# Side-chain substitutions in a minibinder against a Roadblock/LAMTOR2 domain

The binder covered a largely hydrophobic helical face and an adjoining strand edge of its target, a Roadblock/LAMTOR2 domain-containing protein from scale insects (Coccoidea). All structures and binding effects described here came from computation, not experiment.

Target sequence: MLTAKVLVNVLNKISSINGINDTVILSGTGEVLAYSGNDEKNIVDILSAITSNMWLMLQNSGETVLNEDNLSYVLIKCKGGRILIRRVAEFLLCIRADNTVGFGLLKKQSQLLEEYCQMPLNRAKNSLGNGRS

Starting minibinder, 93 residues: KEEEEEVEEFDDDDDGEVFEVDDDDSDGKLPELRNLVQKVAYEVFGDIDDFDDDDLDLKFKIDKKKDTLSIVVEKSGDNDFQILFNFKRKKRR

Predicted starting complex, target first:
Amino acid sequence: MLTAKVLVNVLNKISSINGINDTVILSGTGEVLAYSGNDEKNIVDILSAITSNMWLMLQNSGETVLNEDNLSYVLIKCKGGRILIRRVAEFLLCIRADNTVGFGLLKKQSQLLEEYCQMPLNRAKNSLGNGRS
Amino acid sequence: KEEEEEVEEFDDDDDGEVFEVDDDDSDGKLPELRNLVQKVAYEVFGDIDDFDDDDLDLKFKIDKKKDTLSIVVEKSGDNDFQILFNFKRKKRR
Repeated sequence: MLTAKVLVNVLNKISSINGINDTVILSGTGEVLAYSGNDEKNIVDILSAITSNMWLMLQNSGETVLNEDNLSYVLIKCKGGRILIRRVAEFLLCIRADNTVGFGLLKKQSQLLEEYCQMPLNRAKNSLGNGRS
Repeated sequence: KEEEEEVEEFDDDDDGEVFEVDDDDSDGKLPELRNLVQKVAYEVFGDIDDFDDDDLDLKFKIDKKKDTLSIVVEKSGDNDFQILFNFKRKKRR
């Protein structure tokens, strides 16, 4: 069962890793569904807006320009740190970390979250009426 | 000085290792990929409207085993700025 409480619990485990600062789960439209970290809400909202905007643009452009409609993840490295953005089922996961945290660790944590989420989301998808064709 | 990281998808605790992203041609789609990356860099970061083709270095990687396409964007003269985009390539459906 995927609830906000369950998602936050999983995010808290990821955020407990040294160097990981923020972990956010977003809806497809950029709404914060779950958050773990110690930043103020306005900073989380800024991170979320950047994440959702970038994902949407890449996904749209990837389809129209590259004929690729399955954006898997985005990694960003800058002086202020590193960001991983990844699709998890119908959600977006954003992890912001220090530059001391390797992208391999970020990807591994995102994969664990994806595995945790897959079974409940498949069940919900079936319940939402994809049985009518 | 160049930071090269490699990532093994099956590793469960190999922090800091990321596969190096090398130049590769994605079958003549290079101009379209460059334009996509430029649009994203310009639109998402906002304060990089000075980004143009001369400022961006693009590297493309195709992993045929995983059927993915990765694009690495670096700003010339700034080794602390990189963006990597990964697409699972369309095969069927």

The binder's first helix lay against target Ile50, Met54, Met57, Leu58, Ser61 and Val65. Its fourth strand formed backbone hydrogen bonds along the target from Asn70 to Lys77, and the following loop met target Asn67, Glu68 and Asp69.

Each variant was made from and compared with the reference, the best design up to that point. Residues belong to the binder unless identified as the target's.

## E5Y/V18H/L33W/F87V

E5Y/V18H/L33W/F87V scored far below the starting design. No reliable pose emerged, so the new contacts were unknown. Phe87, in the fourth strand, had rested against target Gly62, Leu66, Glu68 and Leu71, and helical Leu33 had grazed target Val65 and Leu66. Positions 5 and 18 had made no stable target contact. Shrinking Phe87 or crowding position 33 may have disrupted the fit, but the effects could not be separated.

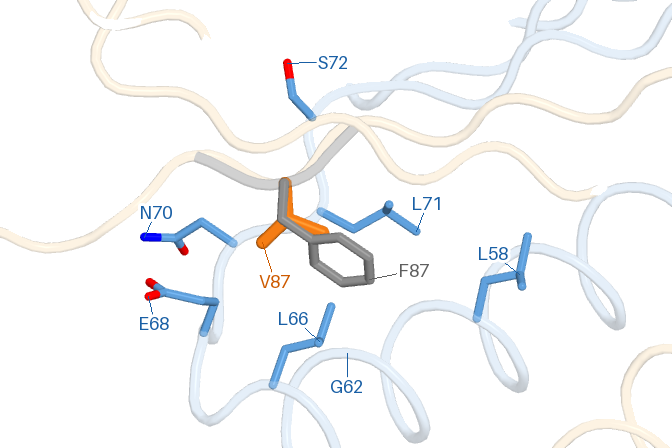
F87V, with the old side chain in gray, the new one in orange and target residues, including Gly62, Leu66, Glu68 and Leu71, in blue. Each close-up shows one of several predicted models, with close polar atoms joined by dashes; a bond that most other predictions lack is treated as absent in the text.

## E5G

E5G scored level with the reference. Neither glutamate nor glycine at this loop position engaged the target. The pose shifted, and the contacts of Glu43 with target Met57 and of Phe45 with target Ile76 disappeared at no evident cost.

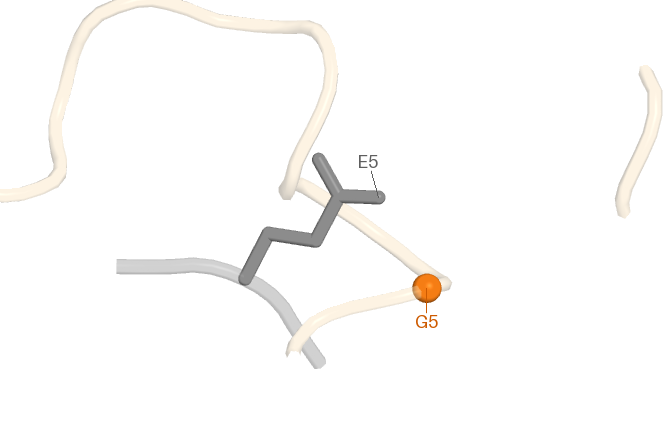
E5G, with no target residue near enough to be drawn.

## D12G/F85L/N86Q/K88D

The score for D12G/F85L/N86Q/K88D was essentially unchanged. In the fourth strand, Leu85 covered target Leu58 and Val74 as phenylalanine had, and Gln86 added a hydrogen bond to target Tyr73. Asp88 kept the backbone pairing with target Asn70, while loop position 12 stayed off the interface. The pose moved and Lys90 lost its salt bridge to target Asp69, so gains and losses may have cancelled.

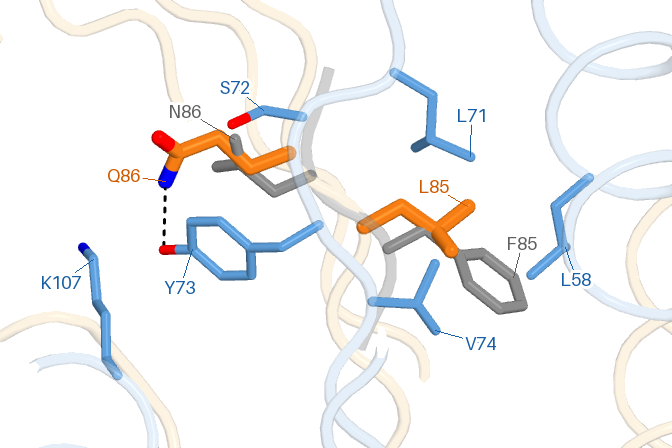
N86Q and F85L near target Leu58, Ser72, Tyr73 and Val74.

## N86V

N86V also matched the reference. Like asparagine, valine lay against target Tyr73 and maintained backbone hydrogen bonds to target Ser72 and Tyr73, despite a shift in pose. These bonds need no particular side chain, which probably explained the tolerance.

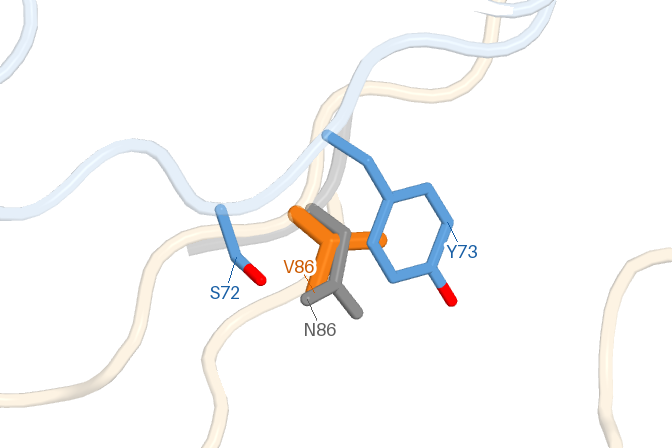
N86V beside target Ser72 and Tyr73.

## L36T

L36T scored above the reference and replaced it. Leu36, in the first helix, had contacted target Leu58 and Ser61, whereas threonine contacted target Met57 and Leu58. The binder repositioned, bringing Val44 against target Ile83 and Phe45 against target Gly80 and Gly81, although Glu43 left target Met57 and the Lys90 salt bridge was lost. The smaller side chain may have let the helix settle more favorably.

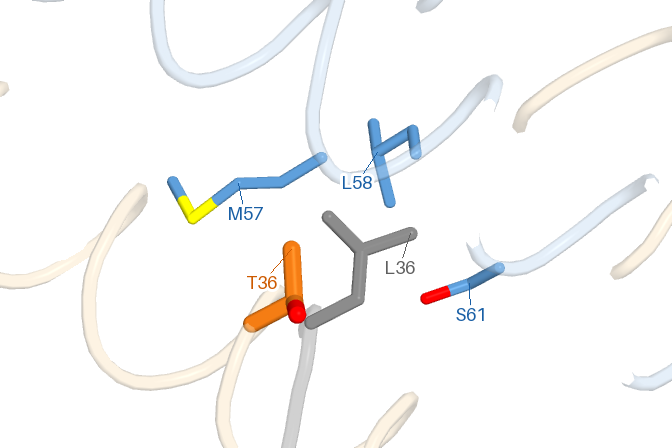
L36T with target Met57, Leu58 and Ser61, the old binder superimposed on the new pose.

## E43L/F85V

E43L/F85V scored about the same as the new reference. Helical Glu43 had only brushed target Ile50, while leucine reached target Met57. Val85 retained target Leu58 but lost Val74. Added hydrophobic contact on the helix may have offset the loss on the strand.

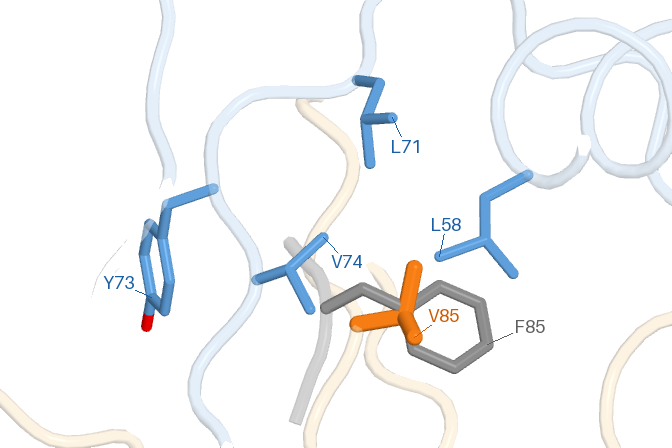
F85V near target Leu58, Leu71, Tyr73 and Val74.

## F85V/K88D

Combining F85V/K88D left the score about where it was. Here Val85 touched both target Leu58 and Val74. Asp88 gave up lysine's packing against target Asn70 but preserved the backbone hydrogen bonding, suggesting that the strand pairing mattered more than the positive charge.

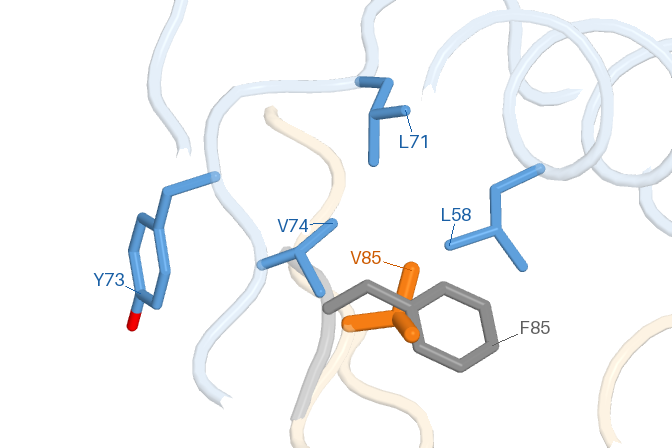
F85V in the K88D-containing variant, near target Leu58 and Val74.

## F10L

F10L scored on a par with the reference. Neither side chain at this loop position held a stable target contact. The salt bridge from Lys90 to target Asp69 returned without apparent benefit.

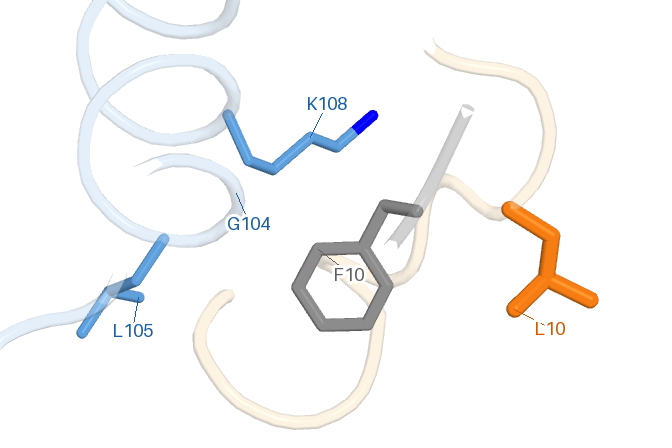
F10L with target Gly104, Leu105 and Lys108.

## K29Q/E32Q/D80N/F85I

K29Q/E32Q/D80N/F85I made no appreciable difference to the score. In the first helix, Gln29 resembled lysine in hydrogen bonding to target Thr64 and touching target Val65, while position 32 remained marginal. Ile85 preserved the hydrophobic contacts with target Leu58 and Val74. In the loop before the fourth strand, Asn80 lost aspartate's backbone hydrogen bond to target Cys78, a loss this variant tolerated.

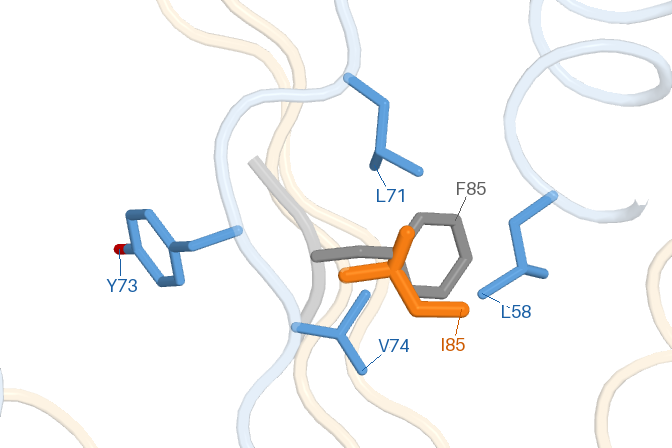
F85I near target Leu58, Leu71, Tyr73 and Val74.

## E32A

E32A scored neither above nor below the reference. Glutamate had skimmed target Ser61 and Thr64, and alanine skimmed target Ser61 and Val65. The acidic side chain appeared to contribute little at this edge of the interface.

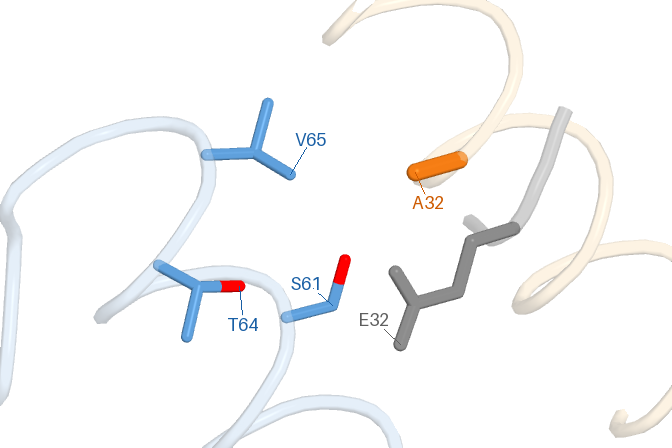
E32A near target Ser61, Thr64 and Val65.

## E3D/D47I/I48F/Q82L

E3D/D47I/I48F/Q82L scored above the reference, and all four substitutions were carried forward. At the end of the first helix, Asp47 had scarcely reached target Lys79 and Ile48 had made no stable contact. Ile47 now met target Leu47 and Ile50, and Phe48 lay across target Cys78, Gly80, Gly81, Ile83 and Arg96, partly taking over from Val44 and Phe45.

Leu82 kept glutamine's backbone pairing and packing with target Lys77, and loop position 3 stayed off the interface. Greater hydrophobic burial at positions 47 and 48 was the likeliest explanation, since glycines leave room for a ring to approach closely, but no substitution was tested alone.

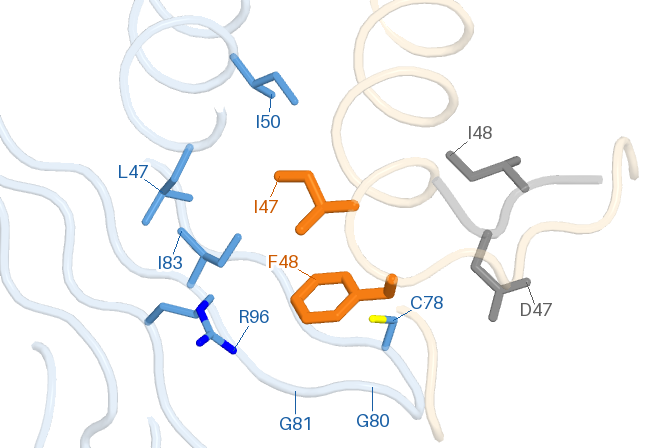
I48F and D47I with target Leu47, Ile50, Cys78, Gly80, Gly81, Ile83 and Arg96, the old binder superimposed on the new pose.

## D80Q/N86V

D80Q/N86V scored below the updated reference. Asp80 had made a backbone hydrogen bond to target Cys78 and rested on target Lys79, whereas glutamine only grazed them. Val86 preserved the strand pairing, but Phe48 lost target Gly80 and Gly81. Because N86V had been neutral in the starting design, D80Q was the more likely cause, although Asn80 had earlier lost the same bond without a net penalty.

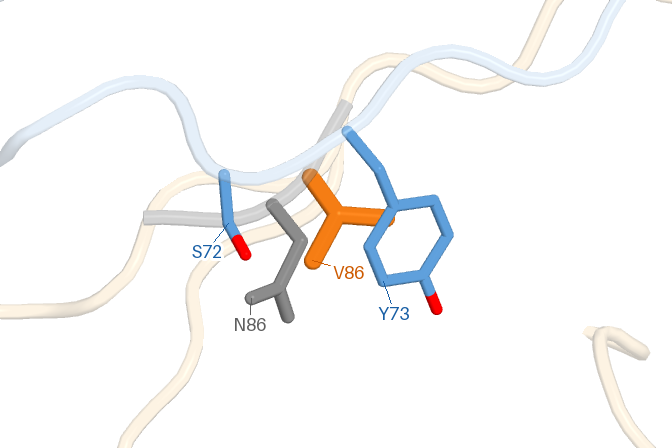
N86V in the D80Q-containing variant, beside target Ser72 and Tyr73.

## L30K/E32D

With L30K/E32D, the score fell below that of the reference. Both helical positions withdrew from target Val65: Lys30 lost leucine's light contact, and the shorter Asp32 barely reached where glutamate had packed. The pose shifted, and Lys29 also left target Val65. Since position 32 had accepted glutamine and alanine, shortening alone seemed an insufficient explanation. Aspartate's low helix propensity or the loss of Leu30 may have unsettled the helix.

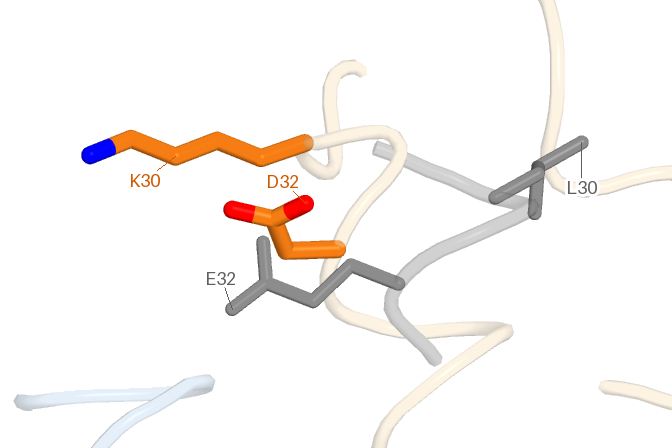
E32D and L30K, with the old binder superimposed on the new pose and no target residue in drawing range.

## K88Y

K88Y scored far below the reference. Tyrosine kept the backbone pairing with target Asn70 and the contact with target Ser72, but lost lysine's packing on Asn70. The binder shifted, and distant Phe48 came away from target Cys78 and Gly80. Aspartate had been tolerated here, so ring bulk was a more plausible cause than lost charge, though the local contacts did not account for so large a drop.

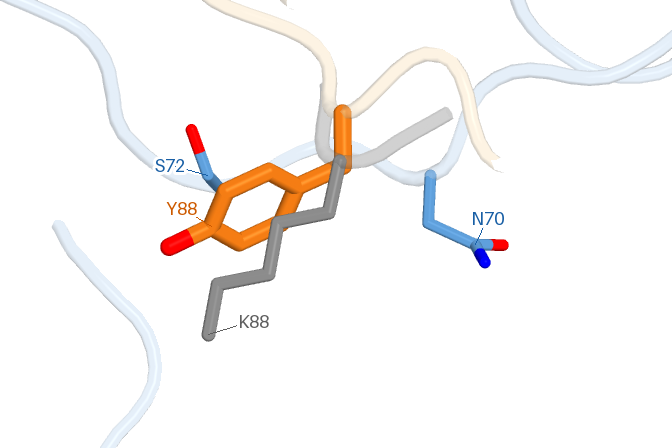
K88Y beside target Asn70 and Ser72.

## D80S/F85A

The D80S/F85A variant scored below the reference. Phe85 had spanned target Leu58, Leu71 and Val74, but alanine reached only Leu58. Ser80 lost the backbone hydrogen bond to target Cys78 and the packing on target Lys79. Alanine may have left a gap that leucine, valine and isoleucine had filled adequately, but either substitution could have been responsible.

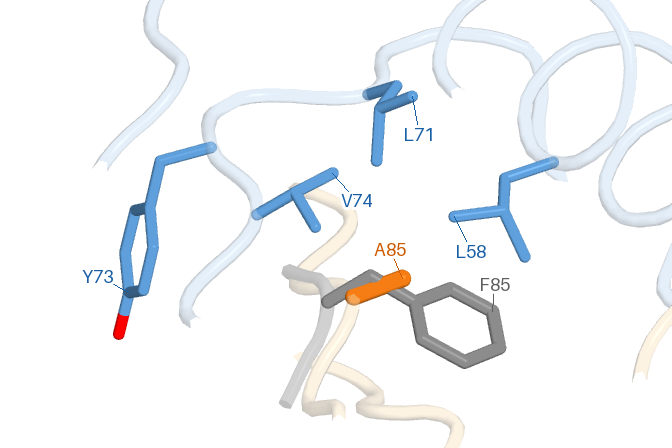
F85A near target Leu58, Leu71, Tyr73 and Val74.

## E43Y/D67T

E43Y/D67T scored above the reference and became the new one. Glu43 had touched only target Met57, while tyrosine extended along the target helix over Ile50, Asn53, Met54 and Met57. Loop position 67 made no stable contact before or after, which pointed to Tyr43 without isolating it. A broad ring probably suited this methionine-rich surface better than a carboxylate or the leucine tried earlier, which had reached only target Met57.

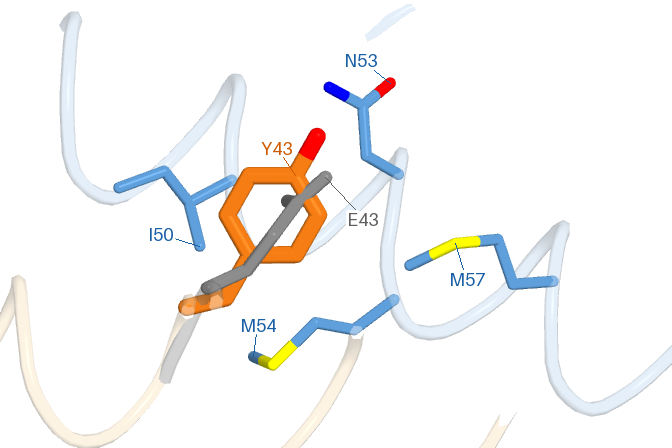
E43Y against target Ile50, Asn53, Met54 and Met57.

## K65R

K65R scored much like the reference. The substitution conserved the charge of a loop residue that stayed clear of the target. Asp50 lost its contacts with target Lys79 without a discernible penalty.

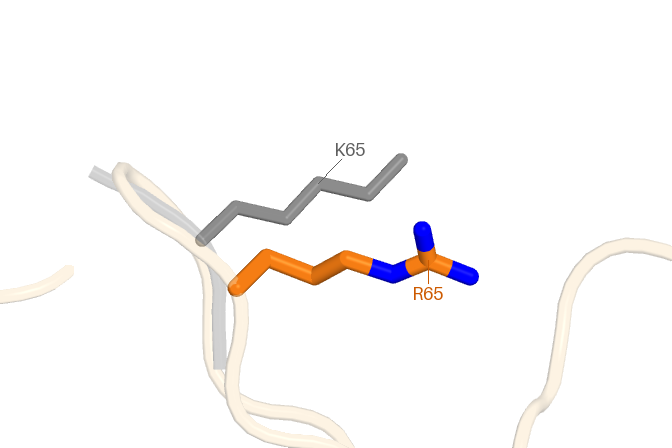
K65R, with no target residue close enough to show.

## Q38L

Q38L left the score effectively the same. Although in the first helix, neither glutamine nor leucine engaged the target, so the added hydrophobicity presumably had no target surface to bury.

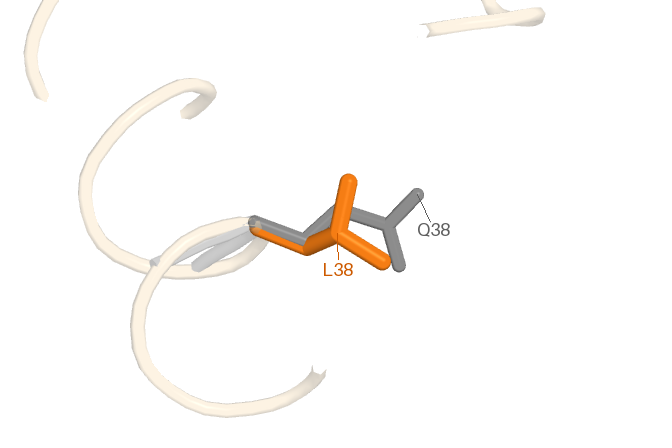
Q38L, with no target residue within drawing distance.

## Final design and target preferences

The best design carried E3D/L36T/E43Y/D47I/I48F/D67T/Q82L. It scored far above the starting design, and its interface was predicted with confidence.

Final sequence: KEDEEEVEEFDDDDDGEVFEVDDDDSDGKLPELRNTVQKVAYYVFGIFDDFDDDDLDLKFKIDKKKTTLSIVVEKSGDNDFLILFNFKRKKRR

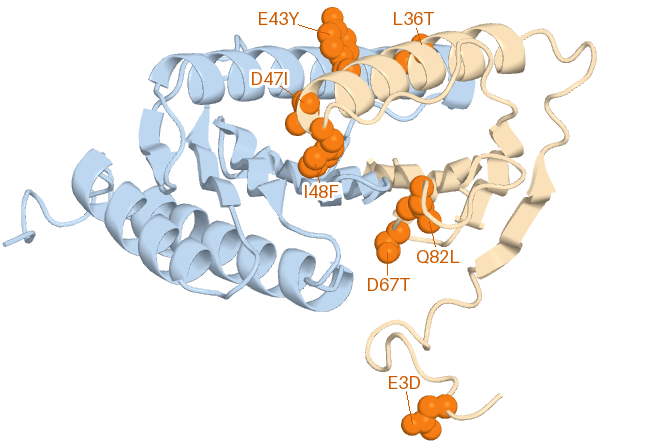
The final complex, with the target in pale blue, the binder in pale orange and side chains that differ from the start as orange spheres.

The predictions favored a largely hydrophobic helix face anchored beside a paired strand. On the helix, they favored compact Thr36 near target Met57 and Leu58, and aromatic Tyr43 over target Ile50 through Met57. They also favored aliphatic Ile47 against target Leu47 and Ile50, and aromatic Phe48 across target Gly80, Gly81 and Ile83. Of these, only Thr36 was tested in isolation.

On the strand, the modelled interface relied on backbone hydrogen bonds from positions 82, 84, 86 and 88. Position 85 suited a hydrophobic side chain at least as large as valine, facing target Leu58 and Val74. Position 86 accepted polar or nonpolar residues, and position 88 accepted lysine or aspartate.

The clearest substitution to avoid was tyrosine at position 88. Evidence from combined substitutions also argued for keeping Asp80 and Phe87, and against Ala85 or the L30K/E32D pair. Single substitutions at positions without target contact brought no predicted gain in binding.